A helical glutamate stands out at this site on a bacterial tetratricopeptide repeat protein: the starting nanobody reaches it with both its loops and its framework. Every structure and outcome here is a computational prediction, judged at the interface and never measured.

Target: MNFEAFTNSLSQAVPSKELSVYLQSLWYDGKGDWNKAHTIIQDMEDETGSWIHAYLHRKEGDKWNANYWYTRASKSMPHYDLEQEWEEIVKALL

Starting nanobody: QVQLQESGGGLVQPGGSLRLSCAASGTSSSIFAMGWYRQAPGKERELVASIYTRYATSYAESVEGRFTISRDNVKNTLYLQMNSLKPEDTAMYYCRDESSKSWGQGTQVTVSS

Structure prediction before any mutation:
Amino acid sequence: MNFEAFTNSLSQAVPSKELSVYLQSLWYDGKGDWNKAHTIIQDMEDETGSWIHAYLHRKEGDKWNANYWYTRASKSMPHYDLEQEWEEIVKALL
Amino acid sequence: QVQLQESGGGLVQPGGSLRLSCAASGTSSSIFAMGWYRQAPGKERELVASIYTRYATSYAESVEGRFTISRDNVKNTLYLQMNSLKPEDTAMYYCRDESSKSWGQGTQVTVSS
Repeated sequence: MNFEAFTNSLSQAVPSKELSVYLQSLWYDGKGDWNKAHTIIQDMEDETGSWIHAYLHRKEGDKWNANYWYTRASKSMPHYDLEQEWEEIVKALL
Repeated sequence: QVQLQESGGGLVQPGGSLRLSCAASGTSSSIFAMGWYRQAPGKERELVASIYTRYATSYAESVEGRFTISRDNVKNTLYLQMNSLKPEDTAMYYCRDESSKSWGQGTQVTVSS
């Protein structure tokens, strides 16, 4: 599925079962359900899980915790907006 | 806690236009997934338009092609442009932040000759 199809799916009630656990987390965040997004990803400690985890903490304003997870993802906190980062992560995982 | 304040409602003739605004304030939560809802007297509140990302919007069938949802992330403001208004669009209009499930107080739109 491409980025347009992924974003269009946000109008649906649930994510496609074909999506990876990472993309399901980002799907719920895009839908406005931060808590579900965080619950899905919170125990994932690989670089991809850490990147999403960092993004979610940046979104809630917890920059100290966000920096911890960006470091584990081998990244630094972006200077561009949250919606652009969401798009970047989704595109990297599609 | 996000606080939402709608404005821009009023009395307009059929075929006219209005632009509703919803200013978001409060905590540092960014507006991301938002919706416009409306409630006519004696009816349940219904979804009119949603915006999930700058790329993804959806509309109720009754307003598609006439209404446009948008947002300004710098001003933290959600908009609803309403064109070709009909008497059946008469309702109290509410914005909602889908993340916090917060509602505004509403703005009245009345379409009457």

Numbering runs sequentially along each chain, without an antibody scheme, making that glutamate target E83. Each nanobody mutant is compared with the incumbent, the best design so far.

The first mutant pairs S28G in CDR1 with S58A in CDR2. The serines only graze target E60 and S11, respectively. Predicted binding is about the same, so neither mutation is kept. G28 has no lasting contact and A58 still grazes S11, suggesting that these hydroxyls contribute little.

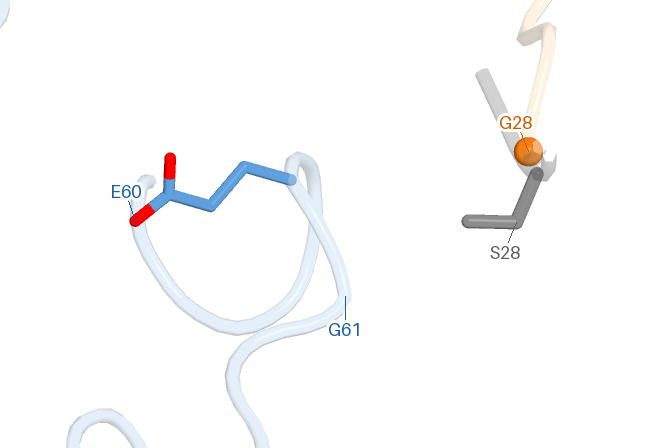
S28G near target E60 and G61, with the old side chain gray, the new one orange and target residues blue. In every panel, a dashed line is a polar contact in that particular model; the text follows the consensus of the predictions, so the two can differ.

S99Q lengthens a CDR3 serine that hydrogen-bonds to the backbone of target G32. The mutant is predicted to bind about as tightly, and the incumbent stays. Glutamine rests against target W34 instead, apparently an even trade.

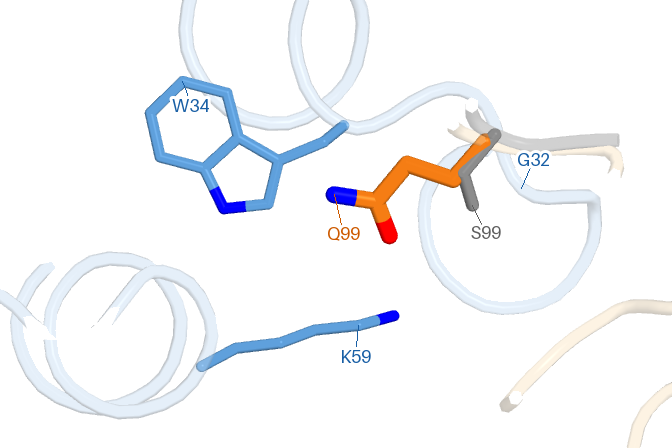
S99Q with target G32, W34 and K59.

In CDR2, Y52R replaces a ring lying against target L10, S11 and K31. The prediction is for weaker binding, and the tyrosine stays. The mutant cannot be placed reliably, but a flexible cation is plausibly a poor substitute between a leucine and a lysine.

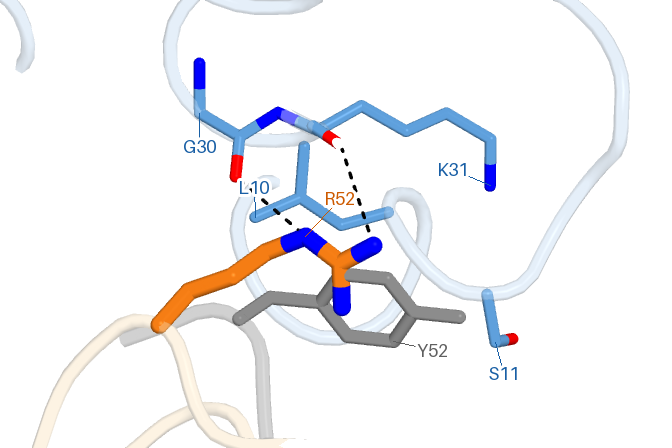
Y52R with target L10, S11, G30 and K31.

F32R changes a CDR1 phenylalanine nestled against target K59, E83 and W86. This mutant is predicted to bind more weakly and is dropped. Its position is uncertain; possibly the chance to pair with E83 cannot repay lost ring packing and a positive charge near K59.

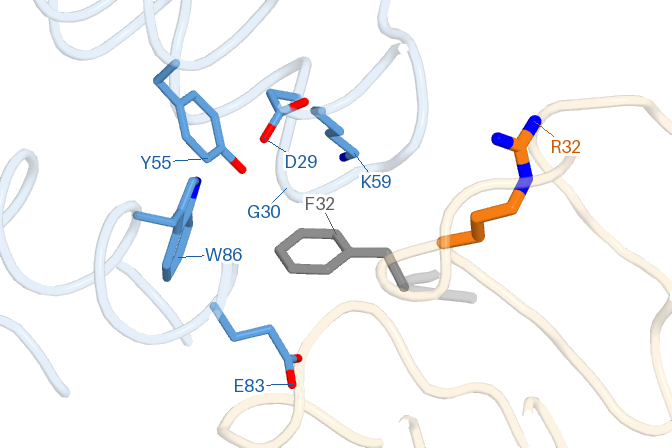
F32R with target K59, E83, W86 and their neighbours.

Next come Y55Q and S99F together. The nanobody's Y55, in CDR2, touches target F3 and hydrogen-bonds to E87, while S99 bonds to the G32 backbone. The pair is predicted to bind much more tightly and becomes the incumbent.

Q55 has no stable partner, but F99 spreads across target W34, K59 and E60. Nanobody T53 gains packing and hydrogen bonds with target G30, while Y52 leaves S11. A ring covering tryptophan and the carbon stems of charged residues could explain the gain, as could the resettled CDR2; the mutations share the credit.

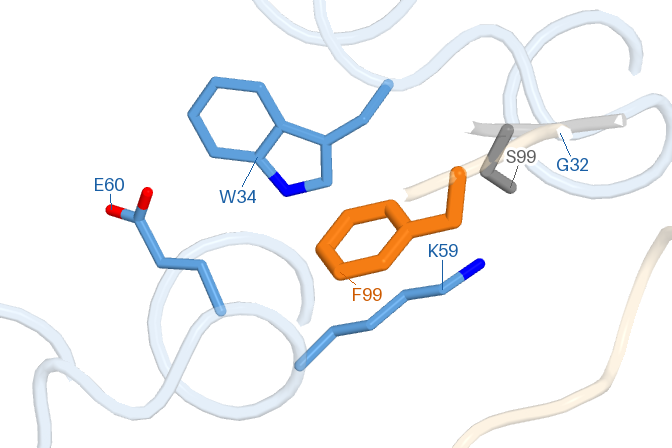
S99F with target G32, W34, K59 and E60.

A56K puts lysine in CDR2 where alanine sits against target T7 and L10. Much weaker binding is predicted, so alanine remains. No dependable binding geometry emerges, and a long, charged chain probably overfills the space beside this helix.

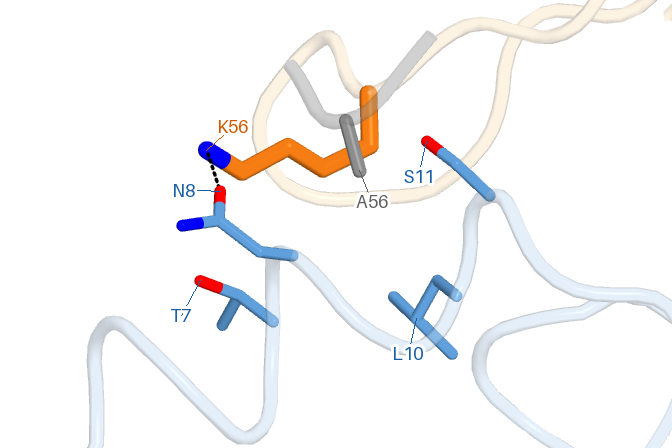
A56K with target T7, N8, L10 and S11.

S30D alters a CDR1 serine with no regular partner. The mutant is expected to bind more weakly and is set aside. D30 touches target L82, and nanobody R54 picks up T7. Shedding water from a carboxylate beside a leucine may cost more than the contact returns.

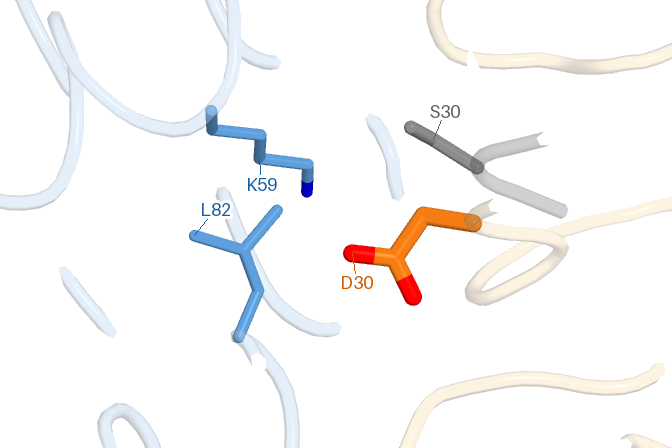
S30D with target K59 and L82.

A33S changes a CDR1 alanine touching target K31, and alongside it Q55Y restores tyrosine in place of the unengaged glutamine. Together they are predicted to bind more weakly; neither is retained.

S33 hydrogen-bonds to the target G30 backbone, the tyrosine recovers F3 and E87 and adds T7, and nanobody Y52 regains S11. However, T53 loses its hold on G30. Tyrosine at 55 may pull CDR2 away from that backbone, or S33 may compete for it.

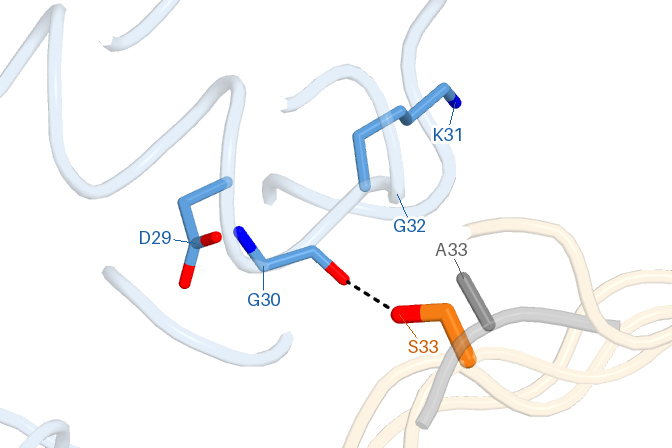
A33S with target D29, G30, K31 and G32.

Y52W enlarges the tyrosine that now touches target L10 and hydrogen-bonds to K31. The mutant is predicted to bind far more weakly and is discarded, with no trustworthy placement. Aromaticity alone seems insufficient: tyrosine's size and hydroxyl may both matter.

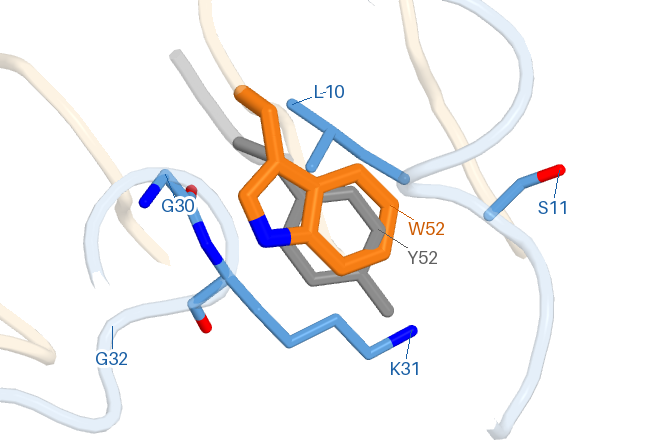
Y52W with target L10, K31 and their neighbours.

S30T adds a methyl group to the unpartnered CDR1 serine. Predicted binding is essentially unchanged, as is the incumbent. Threonine also finds no steady partner, so a small neutral residue seems tolerated here.

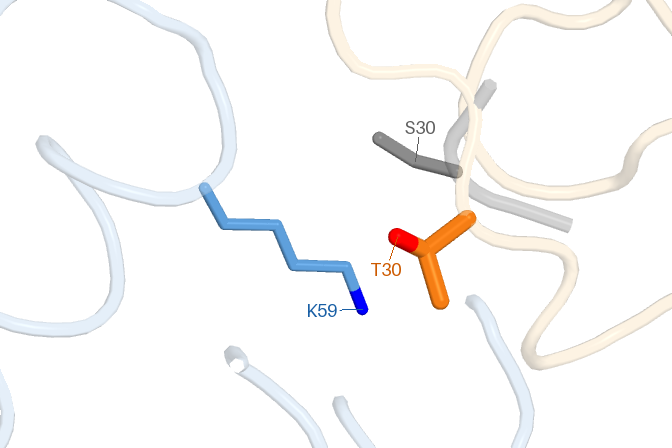
S30T near target K59.

In CDR3, E98Y replaces a glutamate that only brushes target K31 and G32. This mutant is predicted to bind more tightly and takes over as incumbent. Y98 lies against G32. Glycine leaves its backbone exposed, which probably offers a good seat for a flat ring.

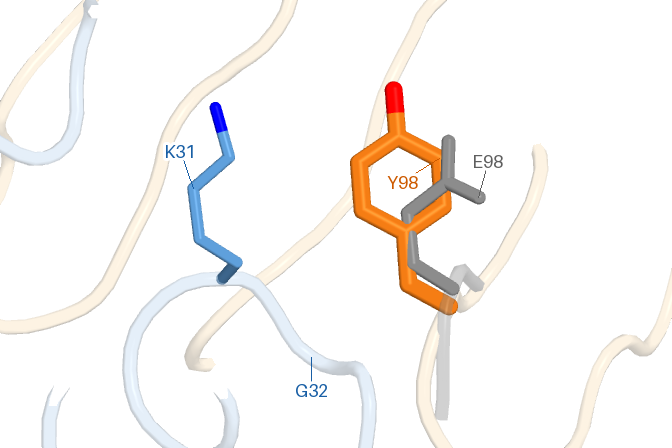
E98Y with target K31 and G32.

T53A trims a CDR2 threonine that touches target G30, E83 and W86 and bonds to the G30 backbone through both side chain and main chain. Tighter binding is predicted, and the mutation joins the incumbent.

Alanine keeps the main-chain bond and the packing with G30 and W86. Framework N73 regains a hydrogen bond to target E83, although nanobody A56 loses T7. The hydroxyl appears dispensable, and a smaller residue may ease crowding around E83.

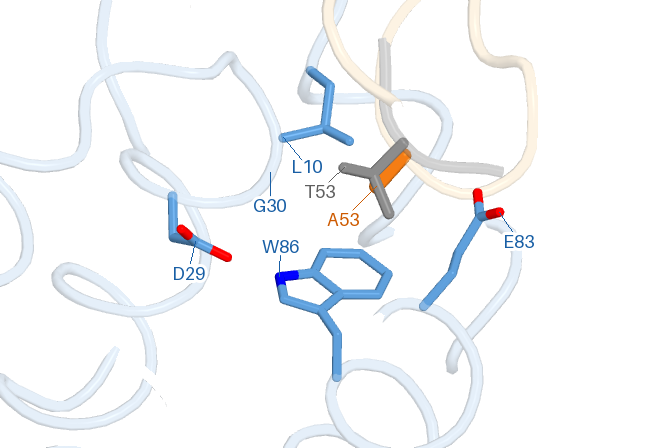
T53A with target G30, E83, W86 and their neighbours.

R54T shortens the adjacent arginine, which touches target F3, forms salt bridges with E83 and E87, and makes a backbone hydrogen bond to E83. The mutant is predicted to bind much more weakly, so arginine stays. The modelled complex is unreliable, but threonine lacks the reach and charge to bridge those glutamates.

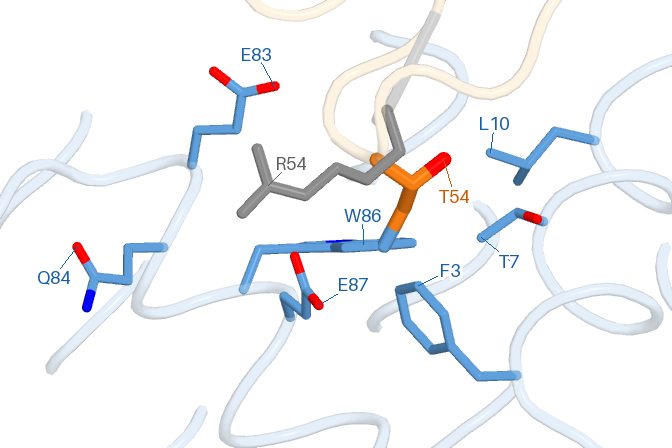
R54T with target F3, E83, E87 and their neighbours.

S58R and Y98F change the residues resting on target S11 and G32, respectively. Predicted binding is far weaker, and both are dropped. R58 adds a hydrogen bond to the S11 backbone, but F98 only skims K31 and G32, and target E83 loses its salt bridge to R54 and its bond to N73. Either mutation might shift the nanobody enough to disturb these links.

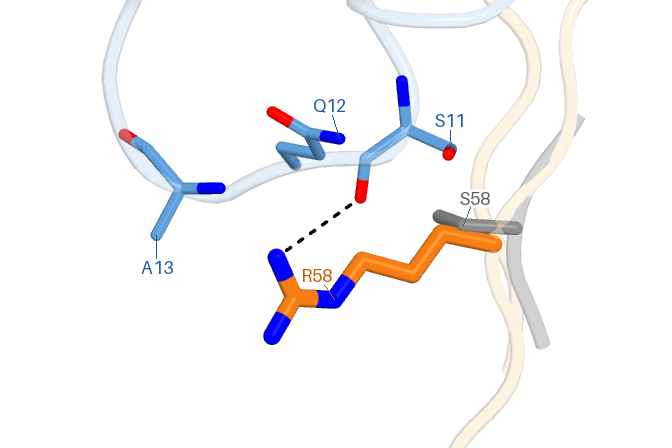
S58R with target S11, Q12 and A13.

F32L and F99R replace two rings, the first against target K59 and E83, the second across W34, K59 and E60. The combination is predicted to bind much more weakly and is not kept.

L32 retains only E83, while R99 has the same neighbours as the ring did. Nanobody R54 gains target T7 and W86 but loses its E83 salt bridge, and A33 leaves K31. Poorer packing or a charge beside K59 could be responsible; the two are not separated.

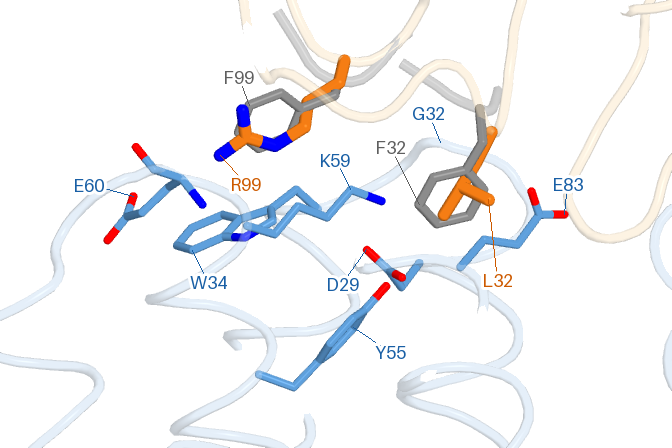
F32L and F99R with target W34, K59, E60, E83 and their neighbours.

Y98E returns glutamate in place of the ring on target G32. The reversal is predicted to bind more weakly, so tyrosine remains. E98 hardly reaches G32, and the nanobody loses the A33 contact with K31 and the N73 bond to E83, while R54 gains T7. The ring may therefore help steady the wider interface.

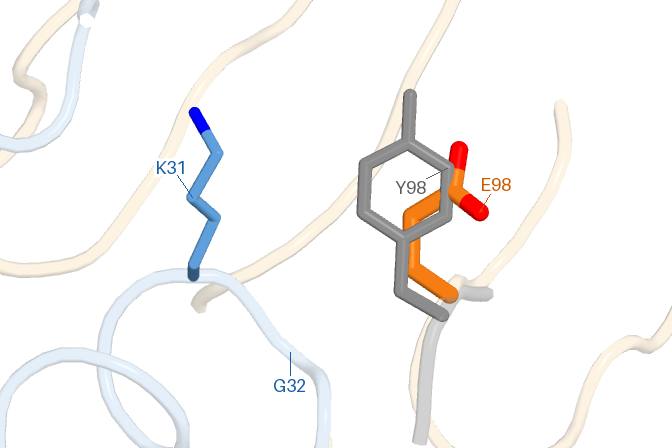
Y98E with target K31 and G32.

Y52N shrinks the tyrosine against target L10 and K31, while F99W enlarges the ring over W34, K59 and E60. Far weaker binding is predicted, and the incumbent stands. The mutant has no reliable position on the target. Earlier substitutions make position 52 a suspect, but W99 may contribute too.

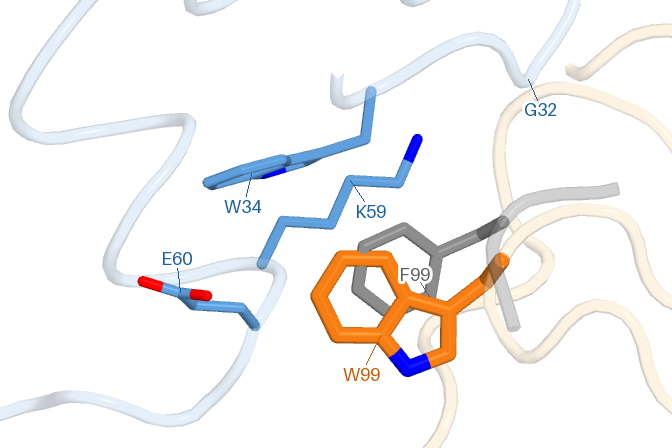
F99W, with the mutant laid onto the earlier design's pose, beside target G32, W34, K59 and E60.

The best design overall carries T53A, Y55Q, E98Y and S99F. Its interface is modelled with confidence, and it is predicted to bind much more tightly than the start.

Final nanobody: QVQLQESGGGLVQPGGSLRLSCAASGTSSSIFAMGWYRQAPGKERELVASIYARQATSYAESVEGRFTISRDNVKNTLYLQMNSLKPEDTAMYYCRDYFSKSWGQGTQVTVSS

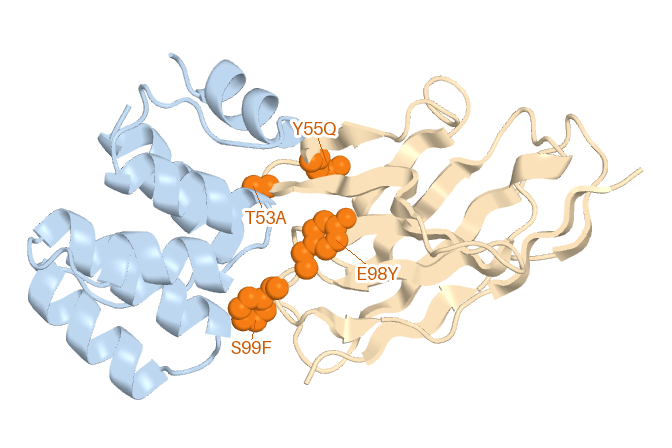
The final complex, target pale blue and nanobody pale orange, with side chains that differ from the start as orange spheres.

The predictions favor meeting this target's acidic helix with long, positive side chains: nanobody R54 spans E83 and E87, with framework R71 and N73 also engaging E83. They favor rings at several places: Y52 against target L10 and K31, F32 against K59 and E83, Y98 over G32, and F99 across W34, K59 and E60. The support for F99, as for Q55, comes from their joint introduction. Positions 53 and 56 do best small, with A53 bonding to target G30 through its backbone and A56 fitting against L10.

The predictions argue against replacing Y52, shortening R54, or placing arginine at 32, lysine at 56, or an acid at 30 or 98. An added hydrogen bond is no guarantee of progress when the design gives up its links to target G30 or E83.